Side-chain swaps in a minibinder against a Rhodobacterales metal-binding protein

The starting design was a 93-residue minibinder, and its target was a metal-binding protein from Rhodobacterales, possibly a single domain of it. All structures and outcomes here were computed, and no affinity was measured.

Target sequence: MTHRIVVCSTCEGTDGKGFAARLRVALSERRMEFTVQDHDCMSNCARPLSVAFSAPGKATYLFGDIDPAGDLEDTLAFAALYAECADGWIEDARPAGRLRQCLIGRVPG

Starting binder sequence: GDEEERAFFASLSAEQLARIFDNARKFLAAVLGIEDDSDDMIDFGEQLSDAVNAVARGGEAPKEKKFPVKGKSIQFDSKRQFKNFVRVFLSSS

The predicted pose of the binder on its target:
């Protein structure tokens, strides 16, 4: 099965495509099998990135307020927790740092 | 705290709610792989508006919203998380 990260960029002042590219490089270096998609699915020029994690049979995690300059490491930390969790329902997300404050919803698997 | 969150929801106009729904719809369609103009997404928008209005009147934030197309629901862990969901999709213009 393939894990997915969706990066939904919002405007020219927020670099969603650059964040997705950096994610792809970092995930490859860590040998984590994620597909990263970048989408222009919002037109909020004042908003940081929205990011989602999904995989078949796992809960879907919805994040907002992702800072492409500052949140790369925390996003990668969450990816590791998500990959290791069979149903995707993470009990302890403290290793993911600021992403905990960025969580805006979950969709059970 | 709670009064600040209520005030945020009470400040939203019908036009702002429509923009929030439109942006949330586009994001959810991309993430969940569903049509963003489906009847189920329209129903989600109506439920979102009802929940915002309920919180504005001092009610409880929703803990669950359904996506009838897939039989799923978004789970919010707190009123603050629901506020952040709504705020993230509010357009600044």

The binder's second helix lay across the target's strands, with Phe27 against target Cys8, Cys41, Ser50 and Leu62, and Val31 against target Val6 and Ala52. Its second strand paired with the target backbone through Gln75 and target Arg106. From its fourth helix, Gln81, Phe85, Val88 and Phe89 gathered around target Ile104. Salt bridges joined binder Asp77 to target Arg106 and binder Arg87 to target Asp65.

Every swap was made in the binder, and each trial was compared with the baseline, the best design up to that point.

Trial 1. The predicted effect of Gln75 to Arg and Asp77 to Lys on binding was strongly detrimental. Gln75 had rested on target Trp89, while loop residue Asp77 had paired with target Arg106. The variant could not be placed reliably. Replacing a salt bridge with positive charges near an arginine may have caused repulsion.

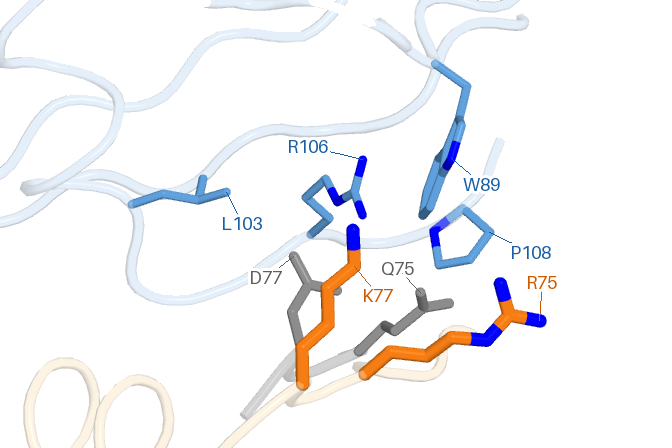
Gln75 to Arg and Asp77 to Lys are overlaid on the earlier pose near target Trp89 and Arg106, with old side chains gray, new ones orange and target residues blue. Only one of the repeated predictions is pictured each time, with dashes for its possible hydrogen bonds; a bond that most other predictions lack is treated as absent in the text.

Trial 2. Relative to the baseline, Ala29 to Lys, Ala30 to Leu and Gln81 to Asn gave much weaker predicted binding. In the second helix, Ala29 had made no lasting contact and Ala30 had touched target His39. Gln81 had reached target Leu103 and Ile104. No dependable pose emerged, leaving the responsible swap unclear.

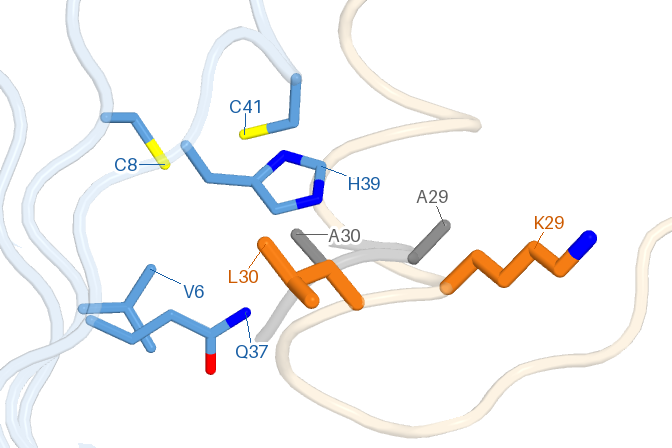
Ala30 to Leu and Ala29 to Lys are shown with target Val6, His39 and Cys41.

Trial 3. With Glu5 to Tyr, Lys26 to Arg and Ser91 to Ala in place, the binder was predicted to bind better. Position 5, in the first helix, stayed clear of the target. Arg26 settled against target Cys41, which lysine had only grazed, and the backbone of loop residue Ala91 hydrogen-bonded to target Asn44. Elsewhere, binder Asn23 gained hydrogen bonds to target Ser43, Ile74 reached target Leu62, and Arg87 no longer sat near the like-charged target Arg47. A closer fit along the target's loop may explain the gain, though no single swap could be credited. This design became the baseline.

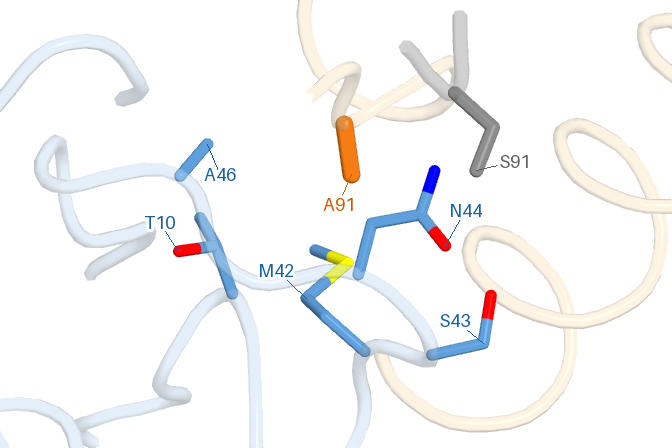
Ser91 to Ala is shown with target Ser43, Asn44 and Ala46.

Trial 4. Benchmarked against the baseline, the variant with Ser11 to Gly, Ala30 to Leu and Gln81 to Asn ranked lower for predicted binding. Position 11 remained off the interface. Leu30 added target Val6 to its His39 contact but lacked alanine's backbone hydrogen bond to target Arg4. Asn81 traded packing on target Leu103 for a hydrogen bond to its backbone and contact with Ile104. These mixed changes did not clearly explain the decline, although glycine can also loosen a helix.

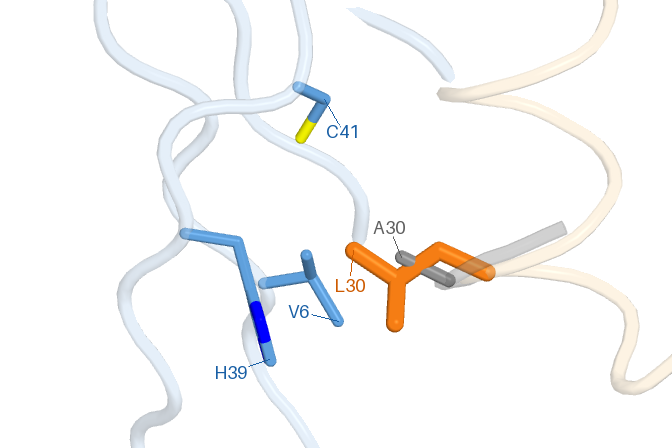
Ala30 to Leu is shown with target Val6, His39 and Cys41.

Trial 5. Phe27 to Tyr, Val31 to Gln and Ala91 to Gln had a sharply unfavorable effect on modelled binding. The variant found no settled position. Phe27 and Val31 had covered a largely nonpolar patch including target Val6, Ala52 and Leu62, where a hydroxyl or amide might be buried without a partner. The swap at 91 may also have disturbed the bond to target Asn44.

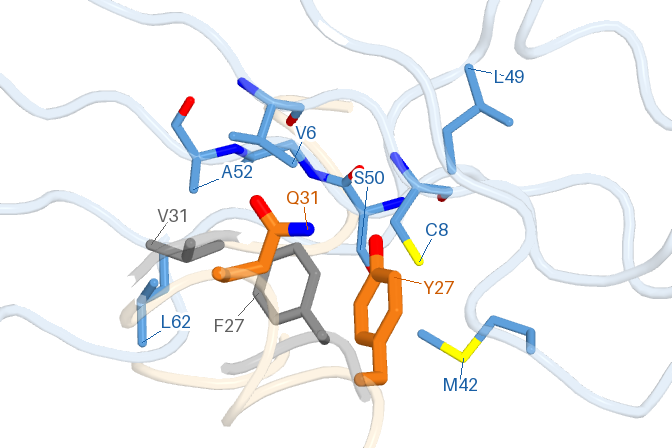
Phe27 to Tyr and Val31 to Gln are overlaid on the earlier pose near target Val6, Cys8, Ala52 and Leu62.

Trial 6. Compared with the baseline, Ser73 to Asn, Gln75 to Tyr and Val88 to Ser were expected to bind far worse. Position 73 stayed marginal, and Tyr75 kept the strand pairing while adding target Pro108. Small, polar Ser88 only brushed target Gly64 and Ile104, where valine had fitted snugly, a plausible source of the loss. Binder Asn23, Arg26 and Ile74 also lost contacts.

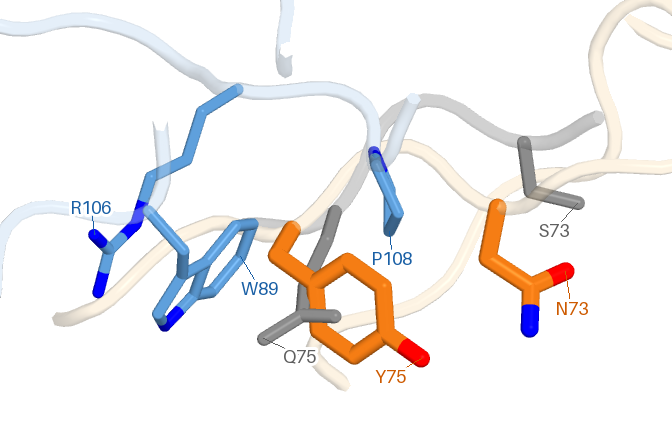
Gln75 to Tyr and Ser73 to Asn are shown with target Trp89, Arg106 and Pro108.

Trial 7. Once Ala30 to Gly and Val88 to Ile were made, predicted binding fell steeply. Ile88 kept valine's partners, but Gly30 lost the bond to target Arg4 and scarcely reached His39. Along the same helix, Asn23 lost its hold on target Met42 and the Ser43 backbone, and Arg26 left target Cys41. Flexible glycine may have unsettled the helix, or the larger isoleucine may have shifted the fit.

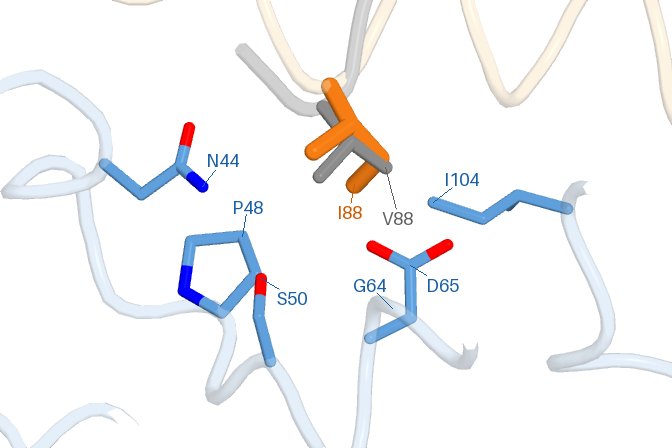
Val88 to Ile is shown with target Gly64, Asp65 and Ile104.

Trial 8. Set against the baseline, the variant with Ser73 to Ala, Arg87 to Lys and Leu90 to Asn ranked far lower for computed binding. Its placement was uncertain. Ser73 and Leu90 had only skimmed the target, whereas Arg87 had paired with target Asp65. Lysine keeps the charge but may not reproduce that geometry, and asparagine could have weakened the fourth helix.

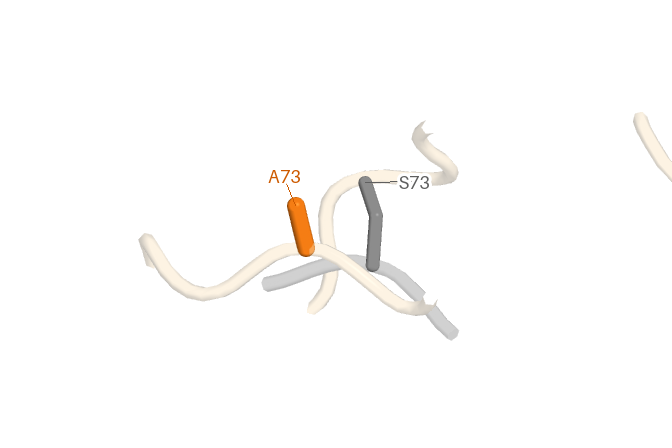
Ser73 to Ala is shown with no target residue close enough to draw.

Trial 9. The modelled effect of Ala30 to Val, Phe76 to Val and Ala91 to Leu on binding was severely detrimental. No trustworthy complex resulted. Ala30 and Ala91 had made backbone bonds to target Arg4 and Asn44, and loop residue Phe76 had lightly touched target Ile104. Valine branches close to the backbone and may have suited the helix poorly at 30, while losing the ring at 76 could have loosened the binder's own packing.

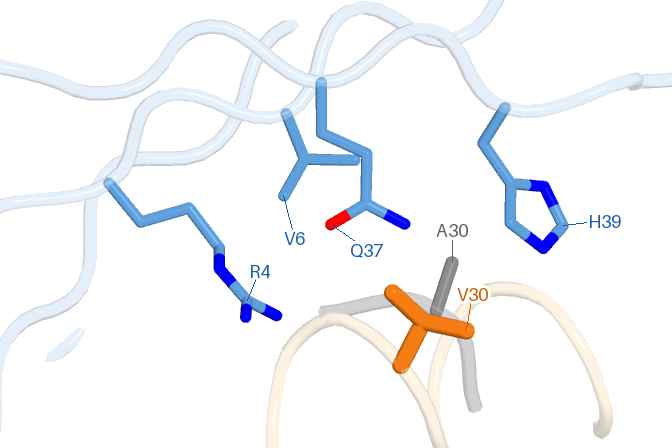
Ala30 to Val is shown with target Arg4, Val6 and His39.

Trial 10. Relative to the baseline, Ala30 to Ile and Ile74 to Thr were predicted to weaken binding greatly. The pose was unresolved. Isoleucine brought the same early branching as valine to the site by target His39. Threonine shortened a strand side chain that had covered target Leu62, Gly105 and Val107, and added a hydroxyl to that nonpolar contact. Either could have hurt.

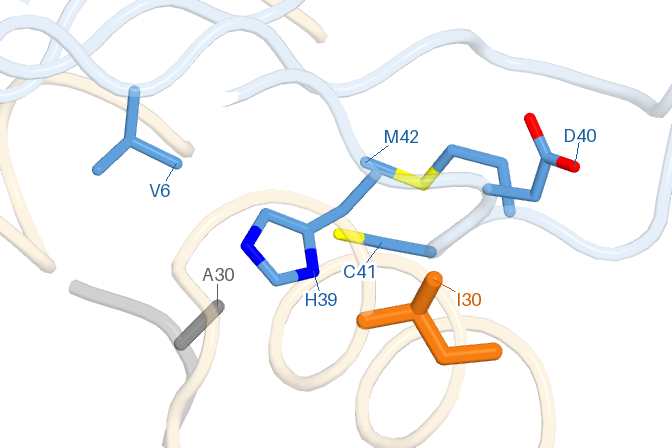
Ala30 to Ile is overlaid on the earlier pose near target Val6, His39 and Cys41.

Trial 11. With Asp43 to Ser and Gln81 to Asn in place, the binder was expected to bind much less well. Binder position 43, in the third helix, made no steady contact either way. The shorter Asn81 only grazed target Leu103. Binder Leu32 gained target Val107, but the Asn23 hydrogen bonds and the Arg26 contact disappeared, suggesting a shift across the interface.

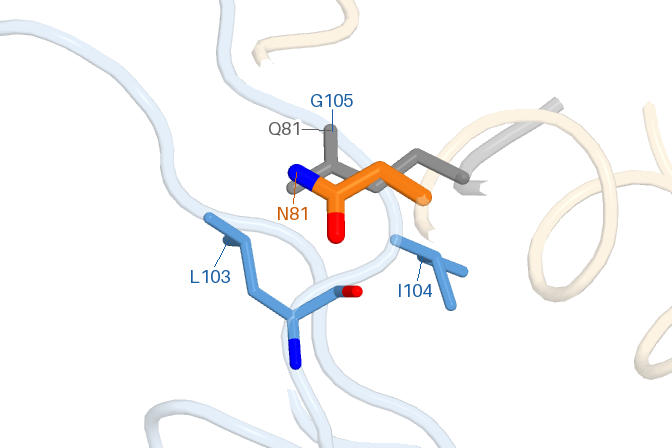
Gln81 to Asn is shown with target Leu103, Ile104 and Gly105.

Trial 12. Measured against the baseline, the variant with Leu28 to Met and Phe85 to Tyr placed far lower for predicted binding. It yielded no credible pose. Leu28, in the second helix, had lain against target Leu62, and Phe85 against target Ile104. These nonpolar contacts may have accommodated neither a more flexible chain nor an added hydroxyl.

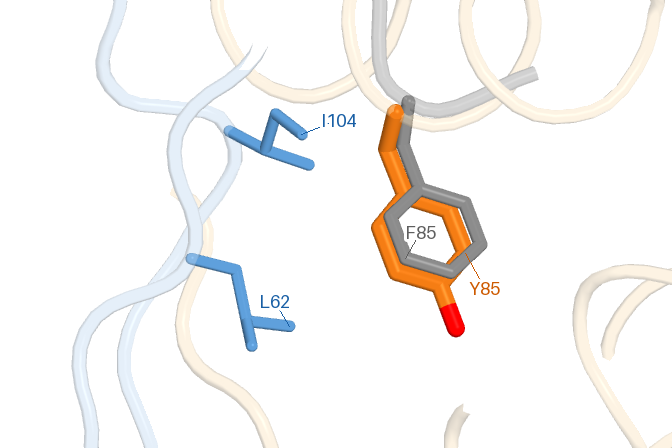
Phe85 to Tyr is shown with target Leu62 and Ile104.

Trial 13. Arg19 to His and Gln81 to Tyr had a large adverse effect on computed binding. In the second helix, His19 lost arginine's faint contact with target Ser43 and Asn44. Tyr81 kept target Leu103 and added Ile104, while binder Ile74 left target Leu62. These modest changes did not account for so large a drop.

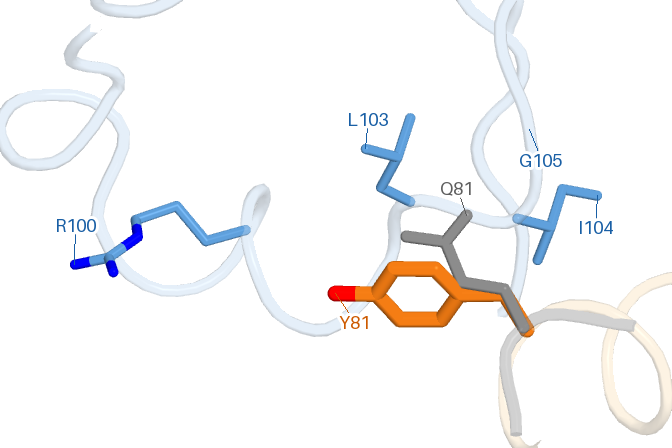
Gln81 to Tyr is shown with target Leu103, Ile104 and Gly105.

Trial 14. Compared with the baseline, Ile74 to Met and Phe85 to His gave far poorer modelled binding. The binder could not be positioned with any certainty. Methionine lacks the branching that favors a strand and may have fitted less well by target Leu62 and Val107. Histidine offered target Ile104 a smaller, more polar ring.

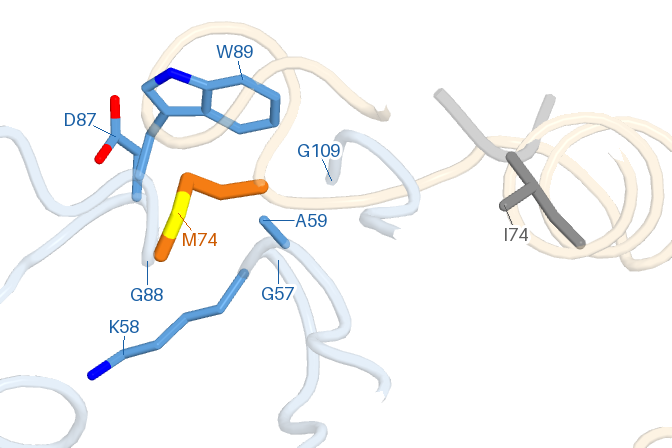
Ile74 to Met is overlaid on the earlier pose with target Lys58, Ala59 and Trp89.

Trial 15. Carrying Lys72 to Arg and Gln81 to Asn, the binder was predicted to bind far more weakly. Its pose was unreliable. Lys72, in the second strand, had leaned on target Val107, and arginine preserved its charge while adding bulk. Asn81 had now appeared in several losing variants, making it a suspect, though it was never tested alone.

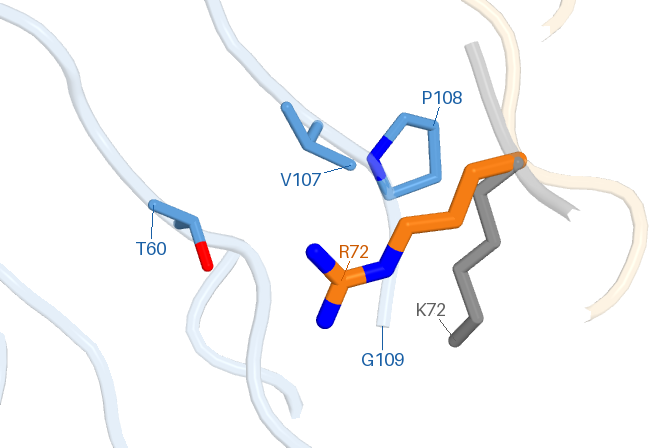
Lys72 to Arg is overlaid on the earlier pose near target Thr60, Val107 and Pro108.

Trial 16. Benchmarked against the baseline, the variant with Phe76 to Tyr, Phe85 to Ala and Ser93 to Thr ranked much lower for expected binding. No firm pose was found. Phe76 and the terminal Ser93 had made only glancing contacts. Removing the Phe85 ring from target Ile104 was the likeliest cause, since alanine could not fill that space.

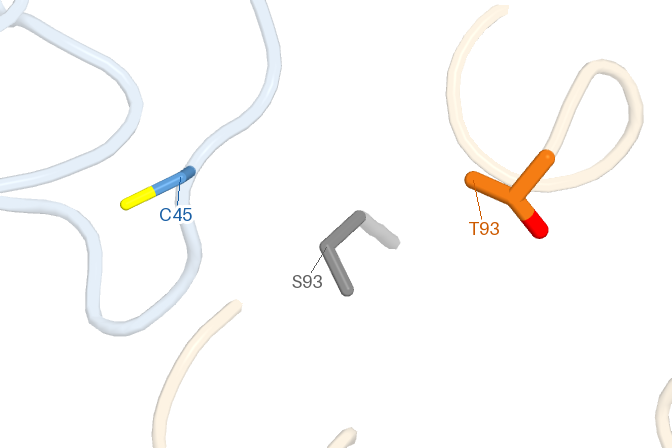
Ser93 to Thr is overlaid on the earlier pose near target Cys45.

Trial 17. The predicted effect of Arg26 to Lys and Gln81 to Val on binding was about neutral. Lys26 kept the contact with target Cys41, suggesting that either long, basic side chain could serve there. Nonpolar Val81 held target Leu103 and added Ile104, so glutamine's amide seemed dispensable. The baseline was retained.

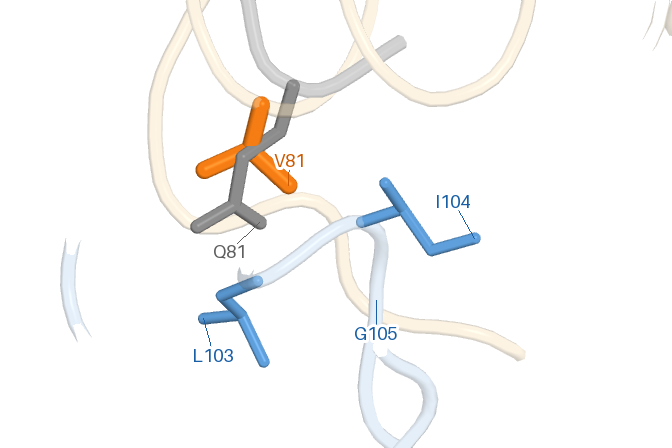
Gln81 to Val is shown with target Leu103, Ile104 and Gly105.

Trial 18. Relative to the baseline, Ala29 to Lys and Ala30 to Leu gave stronger predicted binding. Lys29 stayed off the interface, and Leu30 kept both the bond to target Arg4 and the contact with His39. Binder Phe27 left target Cys41, and Leu28 left target Leu62. Leucine suits a helix and may have covered His39 more fully, but the contacts alone did not explain the gain. The pair had fared badly alongside Asn81 in trial 2, although on a different baseline. Both swaps were carried forward.

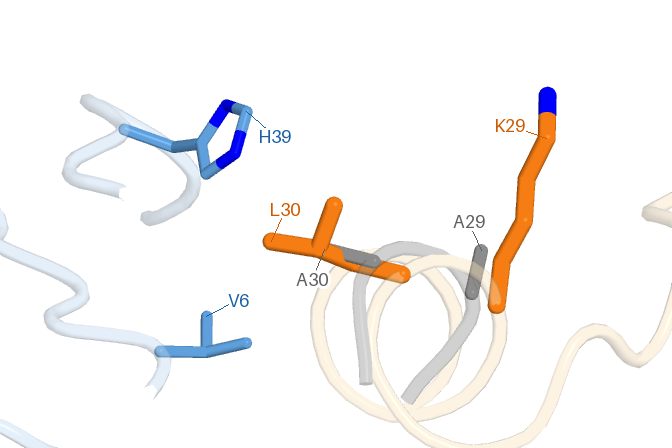
Ala30 to Leu and Ala29 to Lys are shown with target Val6 and His39.

Trial 19. With Asn23 to Ile, Arg26 to Phe and Arg87 to Lys in place, expected binding dropped sharply. The variant had no convincing pose. Isoleucine could not make the side-chain hydrogen bonds of Asn23 to target Ser43, and phenylalanine put a rigid ring by target Cys41. Lysine may again have altered the salt bridge to target Asp65.

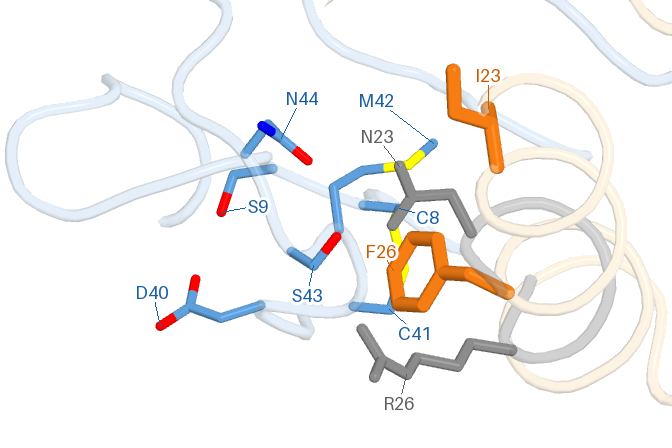
Arg26 to Phe and Asn23 to Ile are overlaid on the earlier pose near target Cys41, Met42 and Ser43.

The best design was that of trial 18, combining Glu5 to Tyr, Lys26 to Arg, Ala29 to Lys, Ala30 to Leu and Ser91 to Ala. It was predicted to bind far better than the starting design, with a confidently modelled interface.

Final binder sequence: GDEEYRAFFASLSAEQLARIFDNARRFLKLVLGIEDDSDDMIDFGEQLSDAVNAVARGGEAPKEKKFPVKGKSIQFDSKRQFKNFVRVFLASS

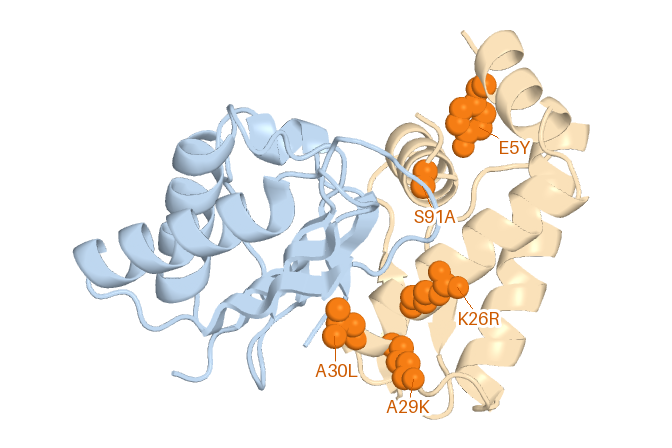
The whole final complex is shown with the target pale blue, the binder pale orange and the side chains that differ from the start as orange spheres.

For this target, the predictions favor nonpolar side chains over its strands: binder Phe27 and Val31 around target Ala52, Leu30 at target His39, Ile74 at target Leu62 and Val107, and Phe85, Val88 and Phe89 around target Ile104. Around these, they favor the backbone pairing of position 75 with target Arg106, an acid at 77 for that same arginine, and Arg87 opposite target Asp65. Along the target's loop they favor hydrogen-bonding Asn23 at Ser43 and a long, basic residue at 26 by Cys41. Position 81 appeared to accept glutamine or valine.

The predictions disfavor polar or much smaller replacements in the nonpolar patches, positive charge near target Arg106, glycine, valine or isoleucine at 30, and asparagine at 81. Because every swap came with others, these are patterns across variants and do not establish the effect of any one residue.